# Minibinder substitutions against ATP synthase subunit delta

The starting design was a 79-residue minibinder modelled against ATP synthase subunit delta from Spirochaetota, possibly a single domain of it. All structures and binding changes described here were predicted by computation, and none was confirmed by measurement.

Target sequence: MSVKLASRYAAALYQAAEEKKALKEVRHDMKKIGKLAGIRQISAYCKRTGLTIKNSEEFINQAFIPYIGNLTARTLQLLVQNGRLAVLPFLAEAYLRHEEKKSKTVRVLIEAAYKPDAGLRTLLAEKLIKRIGKKFFLEIRIIPELLGGIRISWQNRLIDLTLAERFRLFRIFLKSV

Starting design: NEKKRRRRRLRFPFLIILLVKYKMPMLDSDDPEEKEKAKKKANKVLKKIVKVENDDGPDDDGDGADSADAYEEEEIEVD

Here is the predicted structure of the unmutated complex.
């Protein structure tokens, strides 16, 4: 139930952000709220039964409103006024999913053994622009188990240039000889 | 003791608010020292929240695991 409601609130928030040219600000707010929603104690509190609308308003006004933009604040206030604080932990994911669908922006995952420096990130972005042909967001994860190199994935595509993959291919080559 | 339990339940929403208030500015900060200071404060509050969740409990080691990711995440917008 809360997931379906989150999609409706996210769609309305996205539309309002688009009309007021505040998409970047609202995305930033959603990223912060999403990270907080990953904390069990916060999401559990939002889903707690027995919260009054007044208590939920106090929570939002003290904890969230000072740190987010006006459109996001209005959306959270609307959730609370409708007794739907439980929707809050799902709102960020629903918004980012809706944004990806509406903007047709591709989400590109880069997994690297070590953090790429700014020069490498710029080069990767430039090469990916030509390959993808659309707007995209880079998400970078550091996974030391890759031993070295990078792995790039988007949609149903994968480019694996990691050292771990090279060892695997070399082992396969040796067995084929 | 009912009065003690009632007092702990009344403090619980305040503790959750504090947790968010310490975490939220940290998400906007670029200063590593400021982030670390905020993280320490947030972890102390988190431990108190876990104790309240455990009602009248003996100390158990916890399931109040810090949700800080083992992996670094960074998002870059490219137009």
């Amino acid at each position: 139930m809360s997931v379906k409601l989150a999609s409706r609130y996210a769609a309305a928030l996205y539309q309002a952000a688009e009309e007021k040219k505040a998409l970047k600000e609202v995305r930033h707010d959603m990223k912060k709220i999403g990270k907080l929603a990953g904390i069990r104690q916060i999401s559990a509190y939002c889903k707690r039964t027995g919260l009054t609308i007044k208590n939920s308003e106090e929570f939002i006004n003290q904890a969230f409103i000072p740190y987010i933009g006006n459109l996001t604040a209005r959306t959270l206030q609307l959730l609370v006024q409708n007794g739907r604080l439980a929707v809050l932990p799902f709102l960020a994911e629903a918004y980012l999913r809706h944004e990806e669908k509406k903007s047709k922006t591709v989400r590109v995952l880069i997994e690297a053994a070590y953090k790429p420096d700014a020069g490498l990130r710029t080069l990767l972005a430039e090469k990916l622009i030509k390959r993808i042909g659309k707007k995209f967001f880079l998400e970078i994860r550091i996974i030391p188990e890759l031993l070295g190199g990078i792995r790039i994935s988007w949609q149903n595509r994968l480019i694996d240039l990691t050292l771990a993959e090279r060892f695997r291919l070399f082992r396969i080559f040796l067995k084929s000889v | 003791n009912e009065k003690k339990r009632r007092r702990r339940r009344l403090r619980f929403p305040f503790l959750i608010i504090l947790l968010v208030k310490y975490k939220m500015p940290m998400l906007d900060s670029d200063d590593p020292e400021e982030k670390e200071k905020a993280k320490k404060k947030a972890n102390k509050v988190l431990k108190k929240i876990v104790k309240v969740e455990n009602d009248d409990g003996p100390d158990d080691d916890g399931d109040g695991a810090d949700s800080a990711d083992a992996y670094e995440e960074e998002e870059i917008e490219v137009d």

The binder's first helix laid Phe12, Ile16, Leu19, Val20 and Met24 across a largely hydrophobic target surface including Leu36, Ile42, Tyr45, Phe59, Phe64 and Tyr67. Its second helix touched target Gln41, and binder Asp28 and Glu53 formed salt bridges with target Lys32 and Arg40, respectively. The acidic tail ran alongside target residues 136–143.

## 1. F12E+L19N+E72N

This mutant's predicted affinity was far lower, and it could not be placed reliably. Binder Phe12 had rested on target Tyr45 and Arg48, Leu19 on Ile42, and Glu72 had paired with Lys115. Polar replacements probably suited the hydrophobic contacts poorly. The starting design was kept.

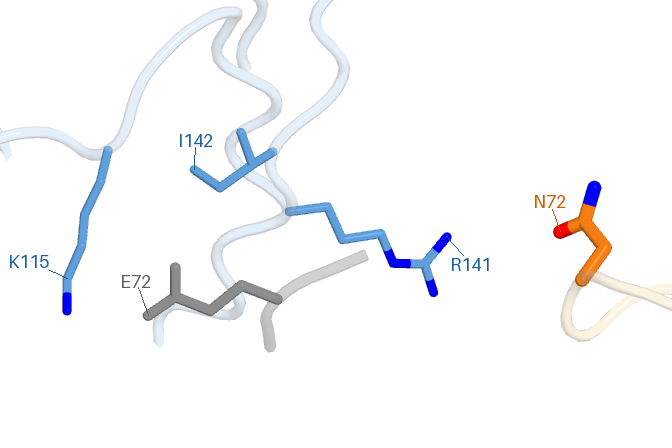
E72N near target Lys115, Arg141 and Ile142, overlaid on the earlier pose, with the old side chain gray, the new one orange and target residues blue. These views use one predicted model apiece and draw its polar contacts as dashes; only those that persist from model to model count as bonds in the text.

## 2. K21R+K23M+I76E

Together these substitutions were predicted to be beneficial, giving a new best design so far. Binder Lys21 had only grazed the target, whereas arginine hydrogen-bonded to the backbone of target Gln62. Met23 kept lysine's contacts with target Leu36 and Ile39, plausibly suiting them better without a charge. In the tail, Glu76 traded a backbone hydrogen bond to target Leu138 for a salt bridge with Arg121.

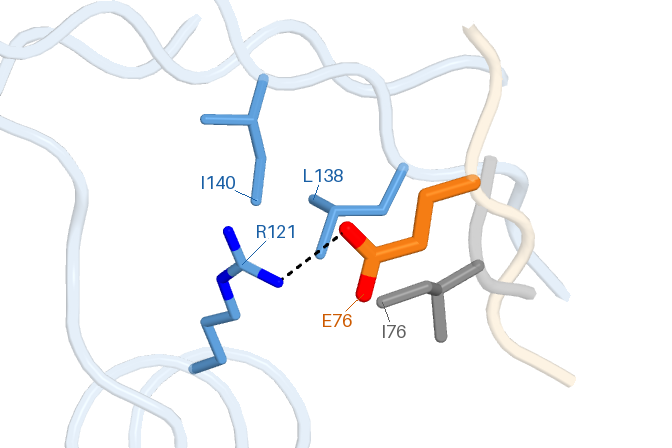
I76E with target Arg121, Leu138 and Ile140, the old binder overlaid on the new pose.

## 3. P13L+I16M+E73S

The modelled interface improved, and all three substitutions were carried forward. Binder Pro13 had touched target Tyr45, while leucine reached Asn55, Glu58 and Phe59 and may also have steadied the helix. Met16 retained target Gln41, Tyr45 and Phe59, and binder Ile17 and Val20 extended their packing. Ser73 gave up a salt bridge with target Lys35.

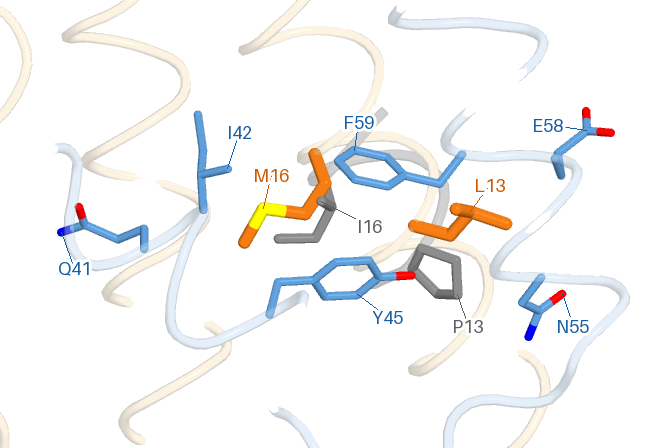
I16M and P13L among target Gln41, Ile42, Tyr45, Asn55, Glu58 and Phe59.

## 4. L13M+R21E+E77G

This combination was predicted to be strongly deleterious and yielded no dependable binding mode. Binder Leu13 had packed on target Asn55, Glu58 and Phe59, while Glu77 had no stable partner. Glutamate cannot donate Arg21's hydrogen bond to the target backbone, which is one possible explanation.

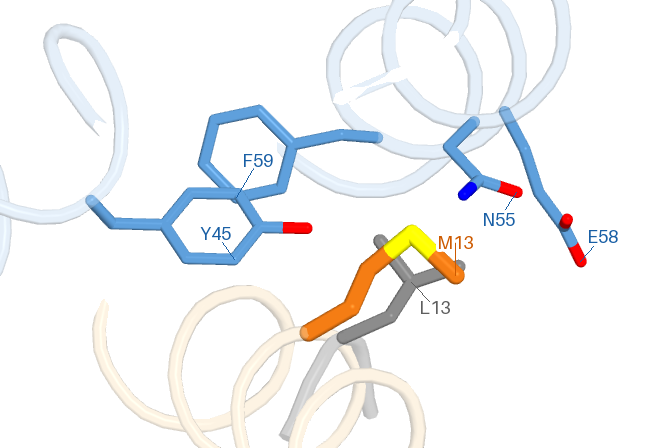
L13M beside target Tyr45, Asn55, Glu58 and Phe59.

## 5. R21V+E74Y+E76Y

Predicted affinity was lower than for the best design so far. Binder Val21 touched target Ala63 and Tyr67 but lost the hydrogen bond to Gln62. The tyrosines gave two unengaged tail positions contacts with target Ala125, Leu138 and Ile140, apparently too little to compensate.

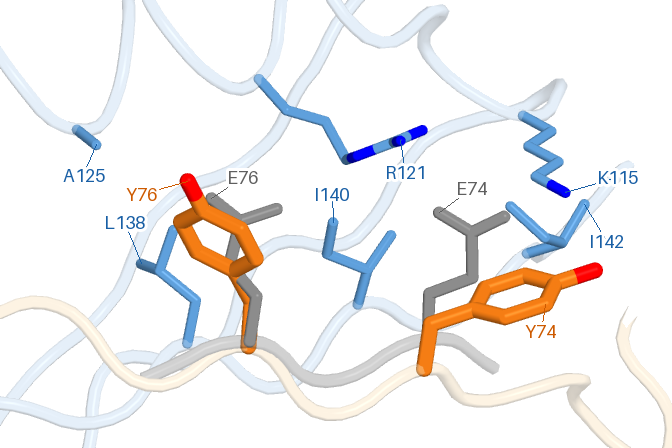
E74Y and E76Y near target Arg121, Ala125, Leu138 and Ile140.

## 6. L13Q+M23W+M24K

Predicted affinity fell sharply, and the binder's position became uncertain. Binder Leu13 had packed on target Phe59, Met23 on Leu36 and Ile39, and Met24 among Lys32, Leu36, Phe64 and Tyr67. Added polarity at 13, bulk at 23 or a buried charge at 24 could each have been responsible.

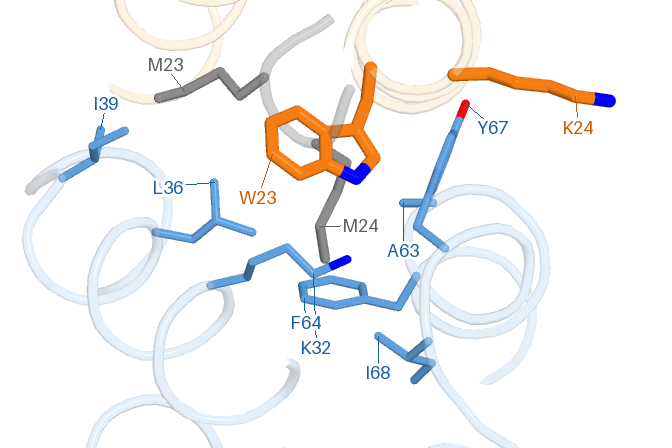
M23W and M24K overlaid on the earlier pose, near target Leu36, Ile39, Phe64 and Tyr67.

## 7. K4E+P25R

This pair improved the modelled interface, and the mutant became the best design so far. Binder position 4 had no lasting target contact before or after. Arg25, like proline, packed on target Tyr67, and Arg21 now joined it, although binder Leu27 and Asp28 lost some contacts. Removing a proline and easing repulsion in the basic N-terminus may both have stabilized the helix.

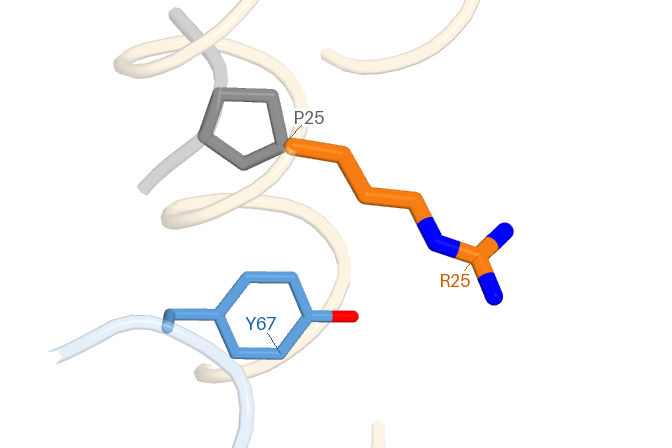
P25R against target Tyr67.

## 8. F12L+L13I+E75R

These substitutions were predicted to be neutral and were not kept. Binder Leu12 held target Tyr45 but lost Arg48, and Ile13 exchanged target Glu58 and Phe59 for Tyr45 while keeping Asn55. Position 75 stayed unengaged. This end of the helix seemed to tolerate some hydrophobic swaps.

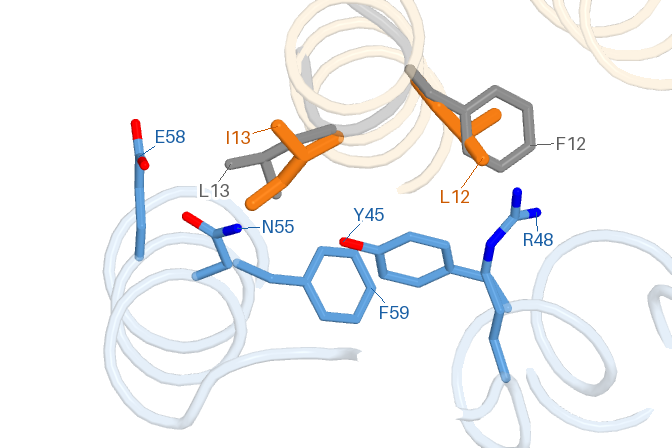
L13I and F12L with target Tyr45, Arg48, Asn55, Glu58 and Phe59.

## 9. E36K+V50L+Y71N

Predicted affinity was about the same. Binder Leu50 packed on target Gln41, which valine had only brushed, but this brought no evident gain. Binder positions 36 and 71 lacked steady partners before and after.

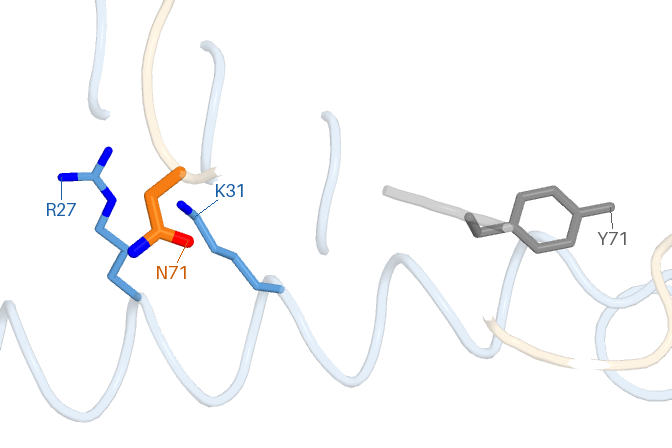
Y71N near target Arg27 and Lys31, the old binder overlaid on the new pose.

## 10. E53L+Y71N

The modelled interface neither improved nor deteriorated appreciably. Binder Leu53 lost the salt bridge to target Arg40, and Asn71 again made no steady contact. The bridge appeared dispensable, as exposed ion pairs often are.

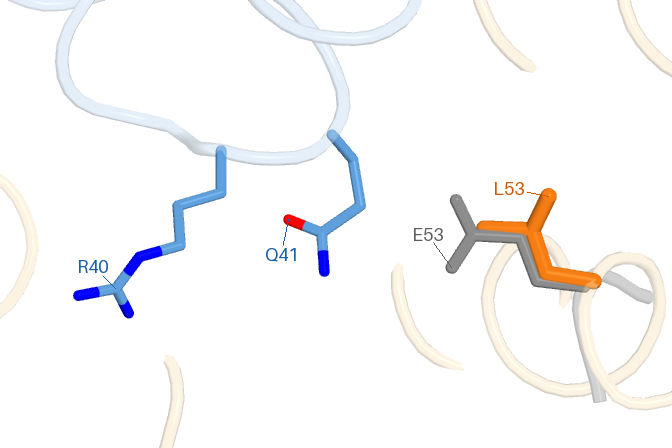
E53L beside target Arg40 and Gln41.

## 11. D28S+E74Q+E77N

This mutant was predicted to be neutral. Binder Ser28 replaced the salt bridge to target Lys32 with a hydrogen bond, Asn77 lost a bridge to target Arg27, and position 74 remained free. The binder shifted, with Arg21 packing on target Gln62 instead of Tyr67. Neither ion pair seemed essential.

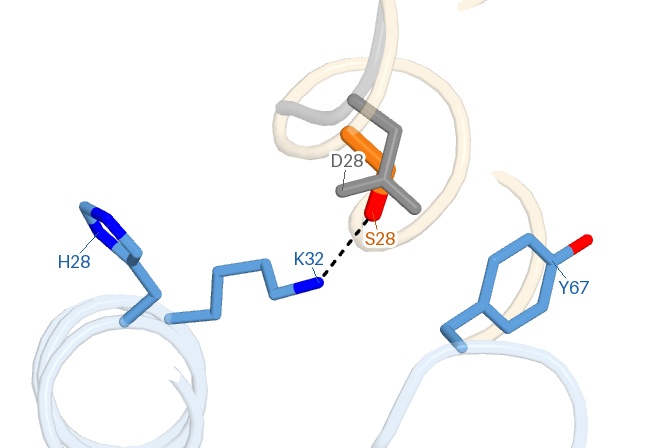
D28S with target His28, Lys32 and Tyr67.

## 12. Y71V+D79Q

Predicted affinity barely moved. Binder Val71 found target Lys35 and Ile39 where tyrosine had no steady partner, and position 79 still only skimmed target Lys135. Packing from a probably mobile loop seemed to add little.

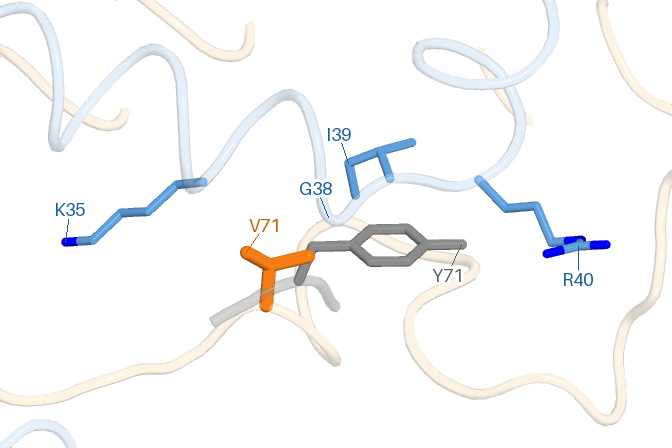
Y71V near target Lys35, Gly38, Ile39 and Arg40.

## 13. E53R+V78A+D79E

The modelled interface was comparable to that of the best design so far. Binder Arg53 lost the bridge to target Arg40 and sat near the like-charged Arg48, while Ala78 and Glu79 made no steady contacts. A shift in the pose may have accommodated the charge reversal.

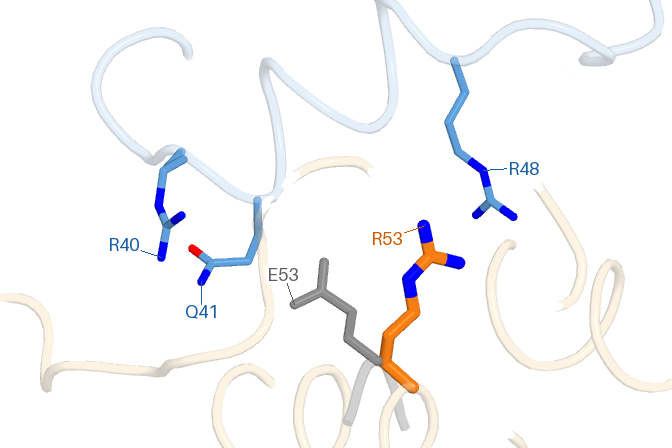
E53R among target Arg40, Gln41 and Arg48.

## 14. L13Y+Y71Q+E75Y

The modelled interface deteriorated. Binder Tyr13 kept target Phe59 but lost Asn55 and Glu58, and binder Ile17 also lost Glu58, suggesting that the ring fitted less well than leucine. In the previously unengaged loop, Gln71 grazed target Arg141 and Tyr75 packed on Lys31 and Glu139.

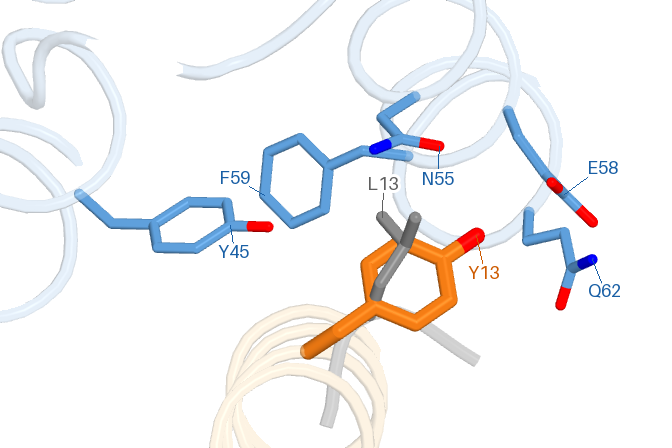
L13Y with target Tyr45, Asn55, Glu58, Phe59 and Gln62.

## 15. I17L+R21K+E75R

Predicted affinity was much lower, despite two conservative substitutions. Binder Leu17 kept target Phe59 and Gln62 but lost Glu58 and Ala63. Lys21 lost both the hydrogen bond to the target Gln62 backbone and the packing on Tyr67. Arg75 made no steady contact and had been tolerated in mutant 8, so the helix substitutions were the likelier cause.

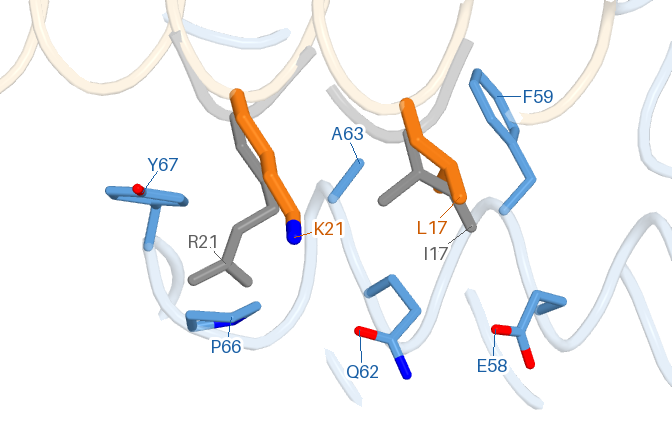
I17L and R21K with target Glu58, Phe59, Gln62, Ala63 and Tyr67.

## 16. R21W+M24L+D63S

These substitutions were predicted to be highly deleterious, leaving no credible pose. Tryptophan may have been unable to reproduce binder Arg21's hydrogen bond to target Gln62, and branched leucine may have fitted poorly where Met24 lay among target Lys32, Leu36, Phe64 and Tyr67. Binder Asp63 had no steady partner.

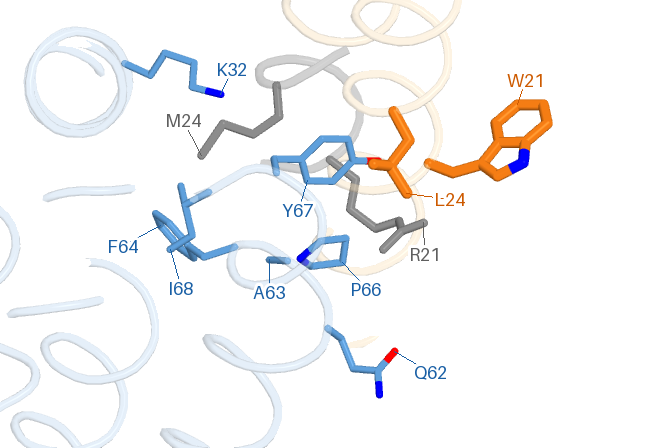
M24L and R21W overlaid on the earlier pose, near target Lys32, Gln62, Phe64 and Tyr67.

## 17. L10P+L27V+E53Q

This mutant had lower predicted affinity. Binder Pro10 lost leucine's faint contact with target Asn55 and may have distorted the helix, while the shorter Val27 kept target Lys32 but lost Lys35. Gln53 gave up the bridge to target Arg40, an unlikely cause given mutants 10 and 13.

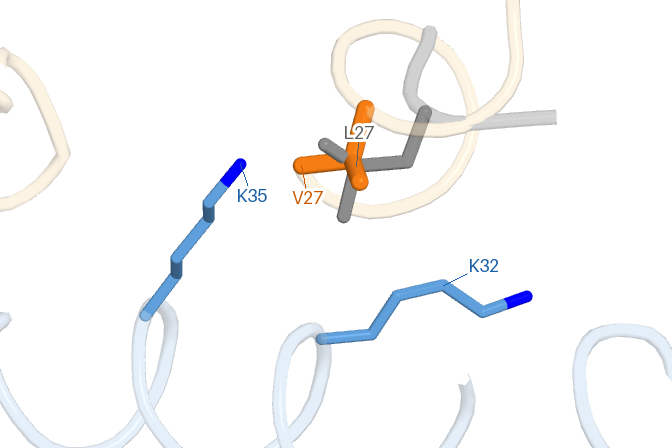
L27V beside target Lys32 and Lys35.

## The final design and what the target wants

Mutant 7 was the best overall, with a confidently modelled interface and far higher predicted affinity than the start. It carried K4E+P13L+I16M+K21R+K23M+P25R+E73S+I76E.

Final design: NEKERRRRRLRFLFLMILLVRYMMRMLDSDDPEEKEKAKKKANKVLKKIVKVENDDGPDDDGDGADSADAYESEEEEVD

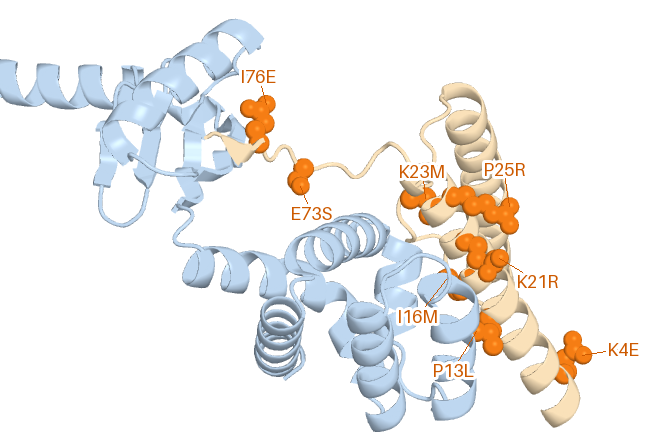
The final complex, with the target pale blue, the binder pale orange and side chains that differ from the start as orange spheres.

No substitution was tried alone, so individual preferences are inferences. The predictions favor a binder helix with a continuous hydrophobic face: Phe12 or leucine on target Tyr45, Leu13 or isoleucine near Asn55, Met16 and Ile17 on Phe59, Leu19 and Val20 on Ile42, and Met23 and Met24 around Leu36. They also favor binder Arg21, which hydrogen-bonds to the target Gln62 backbone and shares Tyr67 with Arg25. Every mutant that replaced Arg21 or Met24 had lower predicted affinity.

The predictions argue against polar or charged residues on that face, larger aromatics at binder positions 13, 21 and 23, and prolines in the helix. Peripheral salt bridges from binder positions 28, 53 and 77 appeared optional, and extra packing from the tail brought no evident predicted benefit.